Substitutions in an antibody Fv modelled against a bacterial DNA polymerase beta domain protein

The binder covers a surface of loops and adjoining helix and strand residues on a region of a bacterial DNA polymerase beta domain protein, where aromatic and charged side chains lie close together. All structures and binding effects described here come from computation, not measurement.

Target sequence: MNLPELTPAQKRLVEELCRRHFVRRLALFGSFARGEGREGSDVDLLVSFLEDREPGLLGLMALQEDLGEAFGRTVDLHTPEDLSRFFRDRVVREAVDLLGLVLR

Starting antibody Fv: VH: QVQLQQSGTELKKPGASVKISCKATGYTLTGDYVEWIKQRPGHGLEWIGEIYPDDGSTNYNENFKGKATFTANTSSNTVYMQLSSLTSEDSAVYYCARSDDDDPNFYWGQGTLVTVSA VL: DIVMTQSQKFMSTSVGDRVSVTCKASQNIFNELAWYQEKPGQSPKTLIYSASNRASGVPDRFTGSASGTDFTLTITNVQSEDLAEYFCQQLAYYPSTFGGGTKLEIK

Predicted structure:
Amino acid sequence: MNLPELTPAQKRLVEELCRRHFVRRLALFGSFARGEGREGSDVDLLVSFLEDREPGLLGLMALQEDLGEAFGRTVDLHTPEDLSRFFRDRVVREAVDLLGLVLR
Amino acid sequence: QVQLQQSGTELKKPGASVKISCKATGYTLTGDYVEWIKQRPGHGLEWIGEIYPDDGSTNYNENFKGKATFTANTSSNTVYMQLSSLTSEDSAVYYCARSDDDDPNFYWGQGTLVTVSA
Amino acid sequence: DIVMTQSQKFMSTSVGDRVSVTCKASQNIFNELAWYQEKPGQSPKTLIYSASNRASGVPDRFTGSASGTDFTLTITNVQSEDLAEYFCQQLAYYPSTFGGGTKLEIK
């Protein structure tokens, strides 16, 4: 299954979280990006930040928790640097942009 | 035939350092990453990190930052790992390994035993 | 860090049998998983990469499979030379991590 459509309220929450945390790009990868998700599947998100605005570990964990509340699902949030070199290029090619990153 | 030849067994006292070499024969190291792996009896395998010899860039497991340092000498087709401030916890077999980019099959060196004892 | 769990530390089997070694990832690793064989007195050897692809020179009696975060190395027609310790490793995220190993004994 594809990721369920976010309500307008959920979209506004995600956009505000991205603005507040200086997110340059938020993209979906993994099972939901391929249309293979299930009711209990986690949401795998790739995040990047504006230059020199990357959060520390605690800030990243806080964003992950807040996005989980917005999606109503467990969110696994990763940066491109978290991805191993064996995996990174595939994820970048497969990622599906969420909520129009250009709005930043 | 691809081979990684590691330096020999090291006997060290606590507080010393050691430098392990890993020399490639049968191919050049340029274009491939070299991985470093620790194996202690009863503790399994731990990834220490990797080095890209071409530009010297490294990626370390957080648990080994400050303990391990990787360097490369591309003219001698050799990479090195230095372990500092040795303790008994550093007694292990250390492997270098490289991946083949076209066939992701790791080629492991023969291992280097490091023993740290007073 | 991603925890790779091999819950079976030891397994015993006989020549000609089928045996399965299991490995569970603490989160989705997207089939970026390798299996290694370490025979006594020898360095590790790659058997499987990308969860199901056999490395060059590995007999077809070794197969890898995956279901979600559960990974399996299956050895059919077990041979005496399969006496070894078997490890999984995830290669999706830094730091790369290994399972604790499964020692296979052949009777």

Numbering is sequential along each chain. At the start, the heavy chain meets target Arg85 and Phe86, while the light chain covers target Asp82 through Phe87 and reaches Phe29, Gly30, Asp44, His78 and Arg90. Each mutant is made from the template, the best design so far, and compared with it.

Heavy-chain S99N replaces a serine that hydrogen-bonds to target Arg85 and rests against target Phe86. Judged against the template, it confers diminished predicted binding. The mutant cannot be placed reliably on the target, but the larger amide may fit poorly beside these residues.

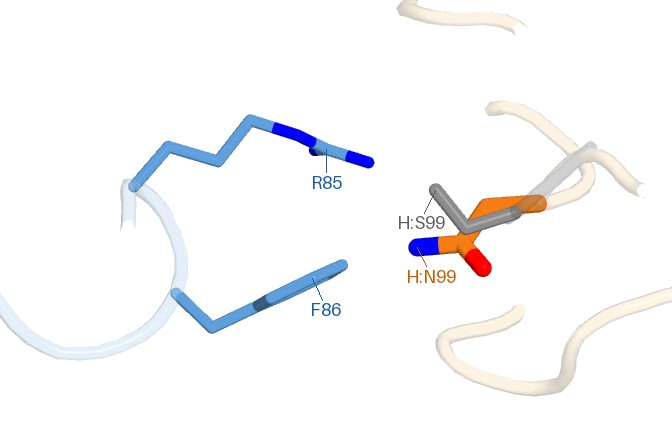
Heavy-chain S99N is overlaid on the template's pose near target Arg85 and Phe86, with the old side chain gray, the new one orange and target residues blue. The close-ups each come from a single predicted structure, whose polar contacts are dashed; some don't hold up in repeat predictions, and the text doesn't count them.

Heavy-chain S99D + light-chain F30Y changes the same serine and a phenylalanine that contacts target Phe29, Gly30, Asp44 and Phe87 and hydrogen-bonds through its backbone to target Arg90. The predicted affinity trails that of the template. The new contacts are uncertain, and neither the added charge nor the added hydroxyl can be blamed alone.

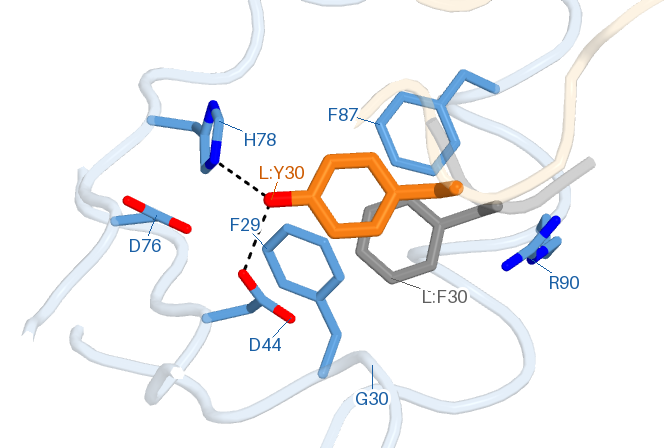
Light-chain F30Y is shown with target Phe29, Gly30, Asp44, Phe87 and Arg90.

Light-chain Y93F removes the hydroxyl from a ring lying against target His78, Leu83 and Phe87. The predicted effect on affinity is beneficial, and the mutant becomes the template. The phenylalanine keeps those contacts and adds target Asp82. This partly nonpolar site probably suits a ring with no hydroxyl to strip of water.

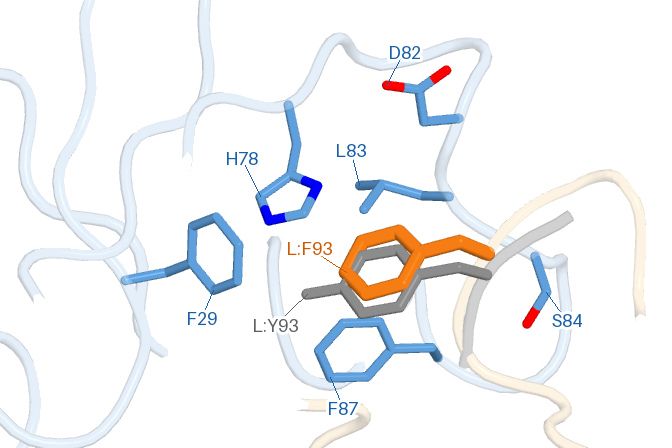
Light-chain Y93F is shown with target His78, Asp82, Leu83 and Phe87.

Light-chain F93E puts a carboxylate in place of that ring, which touches target His78, Asp82, Leu83 and Phe87. Afterward, the binder is expected to hold the target far more loosely than the template does. No dependable pose emerges. Glutamate likely forfeits the aromatic packing and brings a like charge near target Asp82.

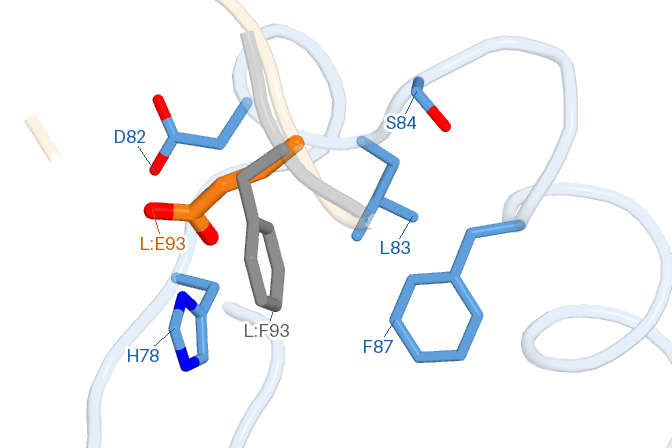
Light-chain F93E is overlaid on the template's pose near target His78, Asp82, Leu83 and Phe87.

Light-chain Y94P replaces a tyrosine that contacts target Leu83 and Ser84 and hydrogen-bonds to the backbones of target Asp82 and Arg85. By prediction, the binder may well bind much as before, and the template stays. Proline keeps the packing but not the hydrogen bonds, and light-chain Phe93 loses contact with target Asp82 and Phe87. The contacts do not explain why these losses are tolerated.

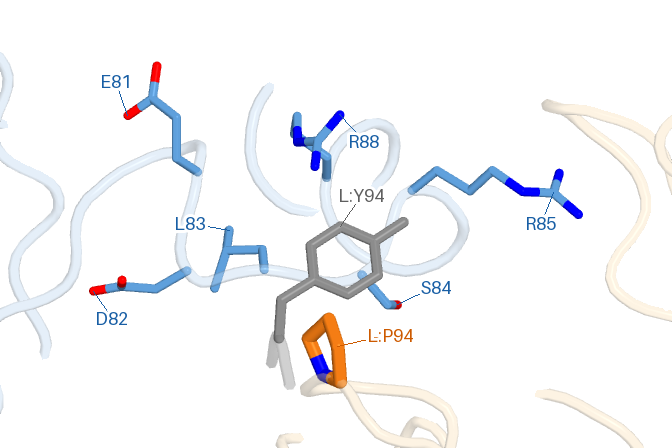
Light-chain Y94P is shown with target Asp82, Leu83, Ser84 and Arg85.

Light-chain F30I exchanges the ring that meets target Phe29, Gly30, Asp44 and Phe87 for a branched aliphatic group. Relative to the template, it confers greatly diminished predicted binding. Its placement is unresolved, but the result suggests that hydrophobicity alone is insufficient here and that a flat ring matters.

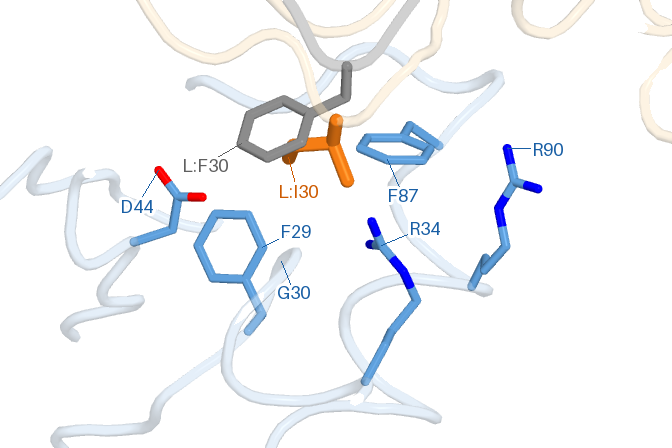
Light-chain F30I is shown with target Phe29, Gly30, Asp44 and Phe87.

Light-chain E32T shortens a residue that lies against target Phe87 and forms a salt bridge with target Arg90. The computed affinity about equals that of the template, which is retained. Threonine loses the ring contact and hydrogen-bonds to the arginine, so a negative charge seems dispensable here.

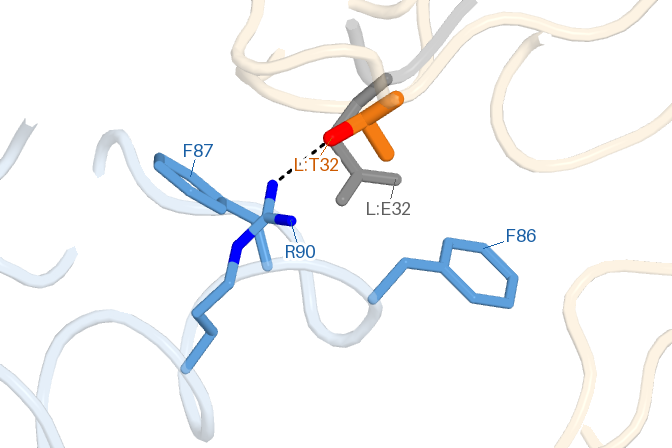
Light-chain E32T is shown with target Phe86, Phe87 and Arg90.

Light-chain F30H puts a smaller, polar ring in place of the phenylalanine beside target Phe29, Gly30, Asp44 and Phe87. The modelled effect on affinity is beneficial, and the substitution is carried forward. Histidine keeps these contacts except target Gly30, and retains the backbone hydrogen bond to target Arg90. Unlike isoleucine it is flat, and its compact, polar ring may suit the nearby target Asp44.

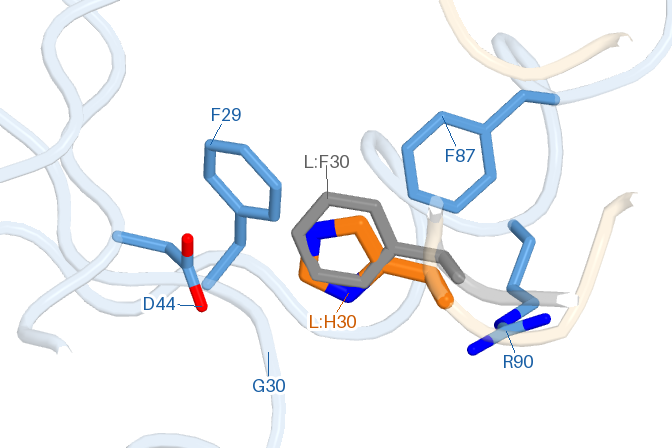
Light-chain F30H is shown with target Phe29, Gly30, Asp44, Phe87 and Arg90.

Light-chain A92N enlarges an alanine that touches target Phe87 and hydrogen-bonds through its backbone to target Ser84. After this substitution, the binder is predicted to hold on more loosely than the template does. Asparagine preserves those contacts, but light-chain His30 and Glu32 both lose target Arg90, and the glutamate also leaves target Phe87. The extra bulk may displace these neighbors.

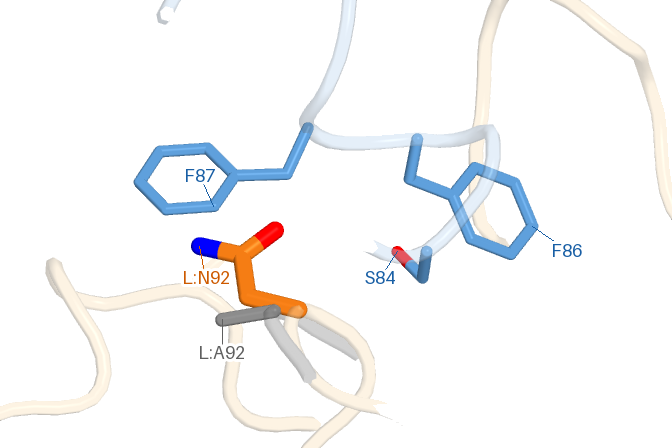
Light-chain A92N is shown with target Ser84, Phe86 and Phe87.

Heavy-chain P53L changes a CDR-H2 proline that has no persistent contact with the target. With it, the binder is expected to bind more avidly, and the mutant becomes the template. Leucine makes no lasting contact either, but the backbone of heavy-chain Asp101 gains a hydrogen bond to target Arg85. The effect is presumably indirect, and the contacts do not establish its cause.

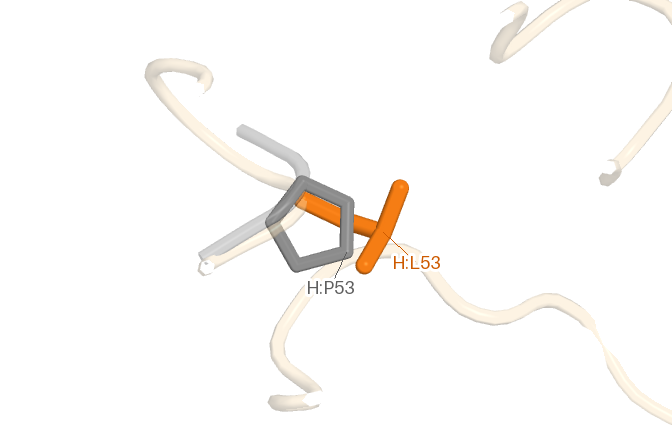
Heavy-chain P53L is shown with no target residue near enough to draw.

Heavy-chain D103N neutralizes an aspartate that only grazes target Phe86. Judged against the template, it confers essentially no change in predicted binding and is not kept. Asparagine is equally peripheral, suggesting that this charge matters little. Heavy-chain Ser99 and Asp101 lose their hydrogen bonds to target Arg85, and heavy-chain Phe106 leaves target Phe86, without evident cost.

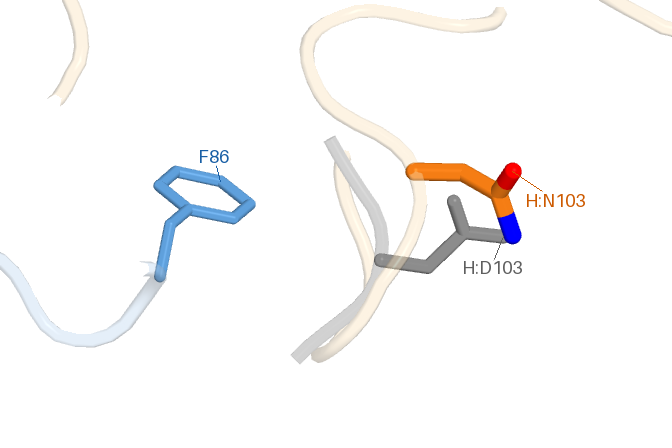
Heavy-chain D103N is shown with target Phe86.

Heavy-chain D101G removes the side chain from a residue whose backbone hydrogen-bonds to target Arg85. The predicted affinity roughly matches that of the template, which stays. Glycine has no stable target contact, and heavy-chain Ser99 and Asp100 also lose hydrogen bonds to that arginine. These CDR-H3 bonds therefore appear to contribute little.

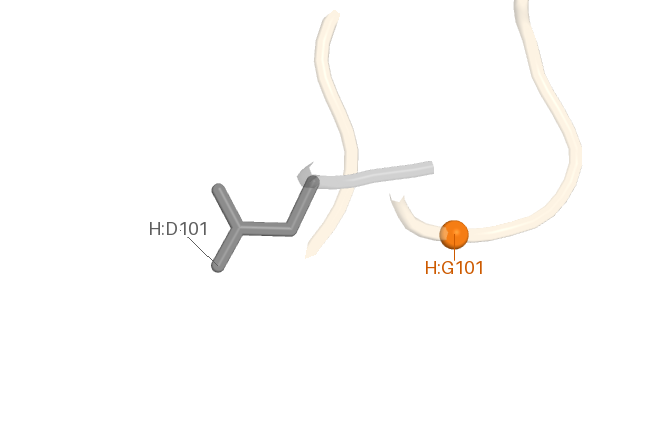
Heavy-chain D101G is shown with the template overlaid on the mutant's pose and no target residue near enough to draw.

Light-chain L91D places a charge where leucine rests against target Phe86 and hydrogen-bonds through its backbone to target Ser84. The predicted effect on affinity is strongly detrimental. Aspartate keeps these contacts, while heavy-chain Asp101 loses its bond to target Arg85 and light-chain Phe93 loses a contact with target Phe29. The likely cost is burial of a carboxylate against a nonpolar ring.

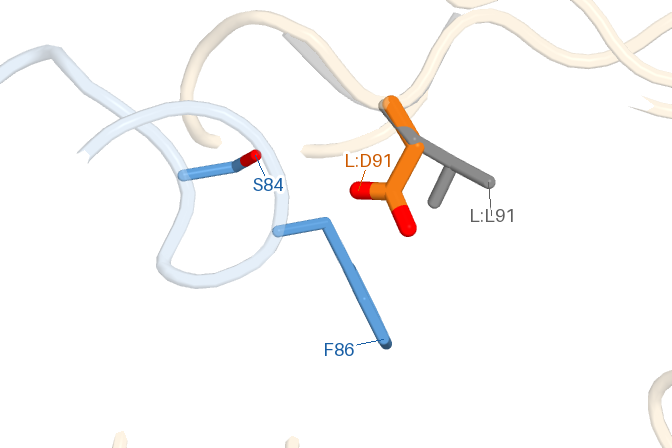
Light-chain L91D is shown with target Ser84 and Phe86.

Heavy-chain E35D + light-chain E32L changes glutamates that form salt bridges with target Arg85 and Arg90, respectively; the light-chain residue also touches target Phe87. Afterward, the binder is predicted to hold the target more tightly, and both substitutions enter the template. Aspartate keeps its salt bridge, whereas leucine keeps only the ring contact. Heavy-chain Ser99 gains contact with target Phe86, and heavy-chain Asp100 and Asp101 lose backbone bonds to target Arg85. Better nonpolar packing or a better-fitting acid could be responsible, but neither substitution is tested alone.

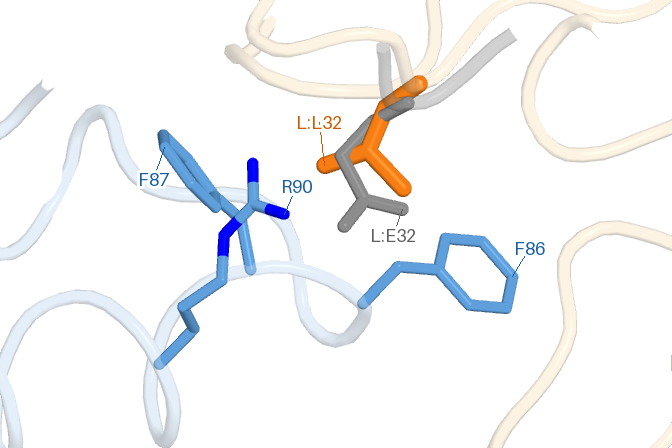
Light-chain E32L is shown with target Phe86, Phe87 and Arg90.

Heavy-chain Y33F removes the hydroxyl from a tyrosine lying against target Arg85. As modelled, the binder may well bind much as before, and the template is retained. Phenylalanine makes the same contact, which suggests that the ring does the work.

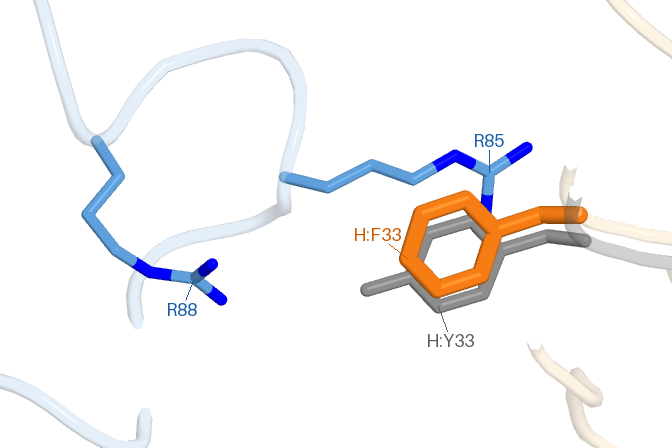
Heavy-chain Y33F is shown with target Arg85 and Arg88.

The best design carries heavy-chain E35D + P53L and light-chain F30H + E32L + Y93F. It is predicted to bind far better than the starting Fv, and its interface is modelled with confidence.

Final sequence: VH: QVQLQQSGTELKKPGASVKISCKATGYTLTGDYVDWIKQRPGHGLEWIGEIYLDDGSTNYNENFKGKATFTANTSSNTVYMQLSSLTSEDSAVYYCARSDDDDPNFYWGQGTLVTVSA VL: DIVMTQSQKFMSTSVGDRVSVTCKASQNIHNLLAWYQEKPGQSPKTLIYSASNRASGVPDRFTGSASGTDFTLTITNVQSEDLAEYFCQQLAFYPSTFGGGTKLEIK

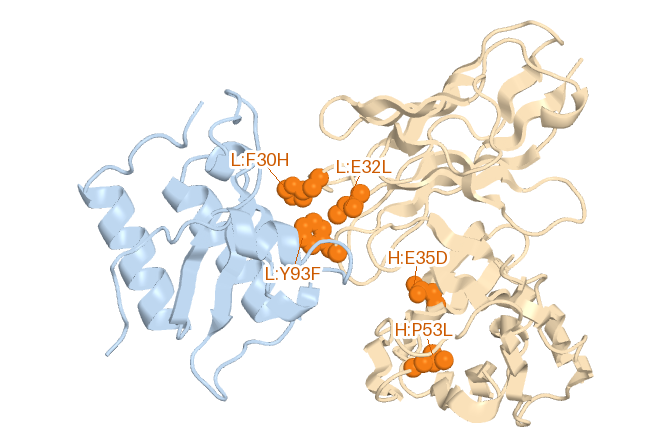
The final complex is shown with the target pale blue, the binder pale orange and the side chains that differ from the start as orange spheres.

The predictions favor a binder that meets target Arg85 with acids and covers the neighboring phenylalanines with uncharged side chains. In the best design, heavy-chain Asp35 and Glu50 pair with that arginine, and either tyrosine or phenylalanine serves beside it at heavy-chain position 33. Target Phe86 is covered by heavy-chain Pro104 and Phe106, with a small serine preferred at heavy-chain position 99 and a nonpolar leucine at light-chain position 91. Around target Phe87, the favored light-chain residues are a compact, polar ring at 30, a small alanine at 92 and phenylalanine at 93, while the CDR-L3 backbone hydrogen-bonds to target Ser84. Light-chain Leu32 is favored in combination with heavy-chain Asp35, and heavy-chain Leu53 appears to help from outside the interface.

The predictions weigh most heavily against acids at light-chain positions 91 and 93 and against exchanging the ring at light-chain position 30 for a branched aliphatic side chain. They also disfavor added bulk at light-chain position 92 and heavy-chain position 99.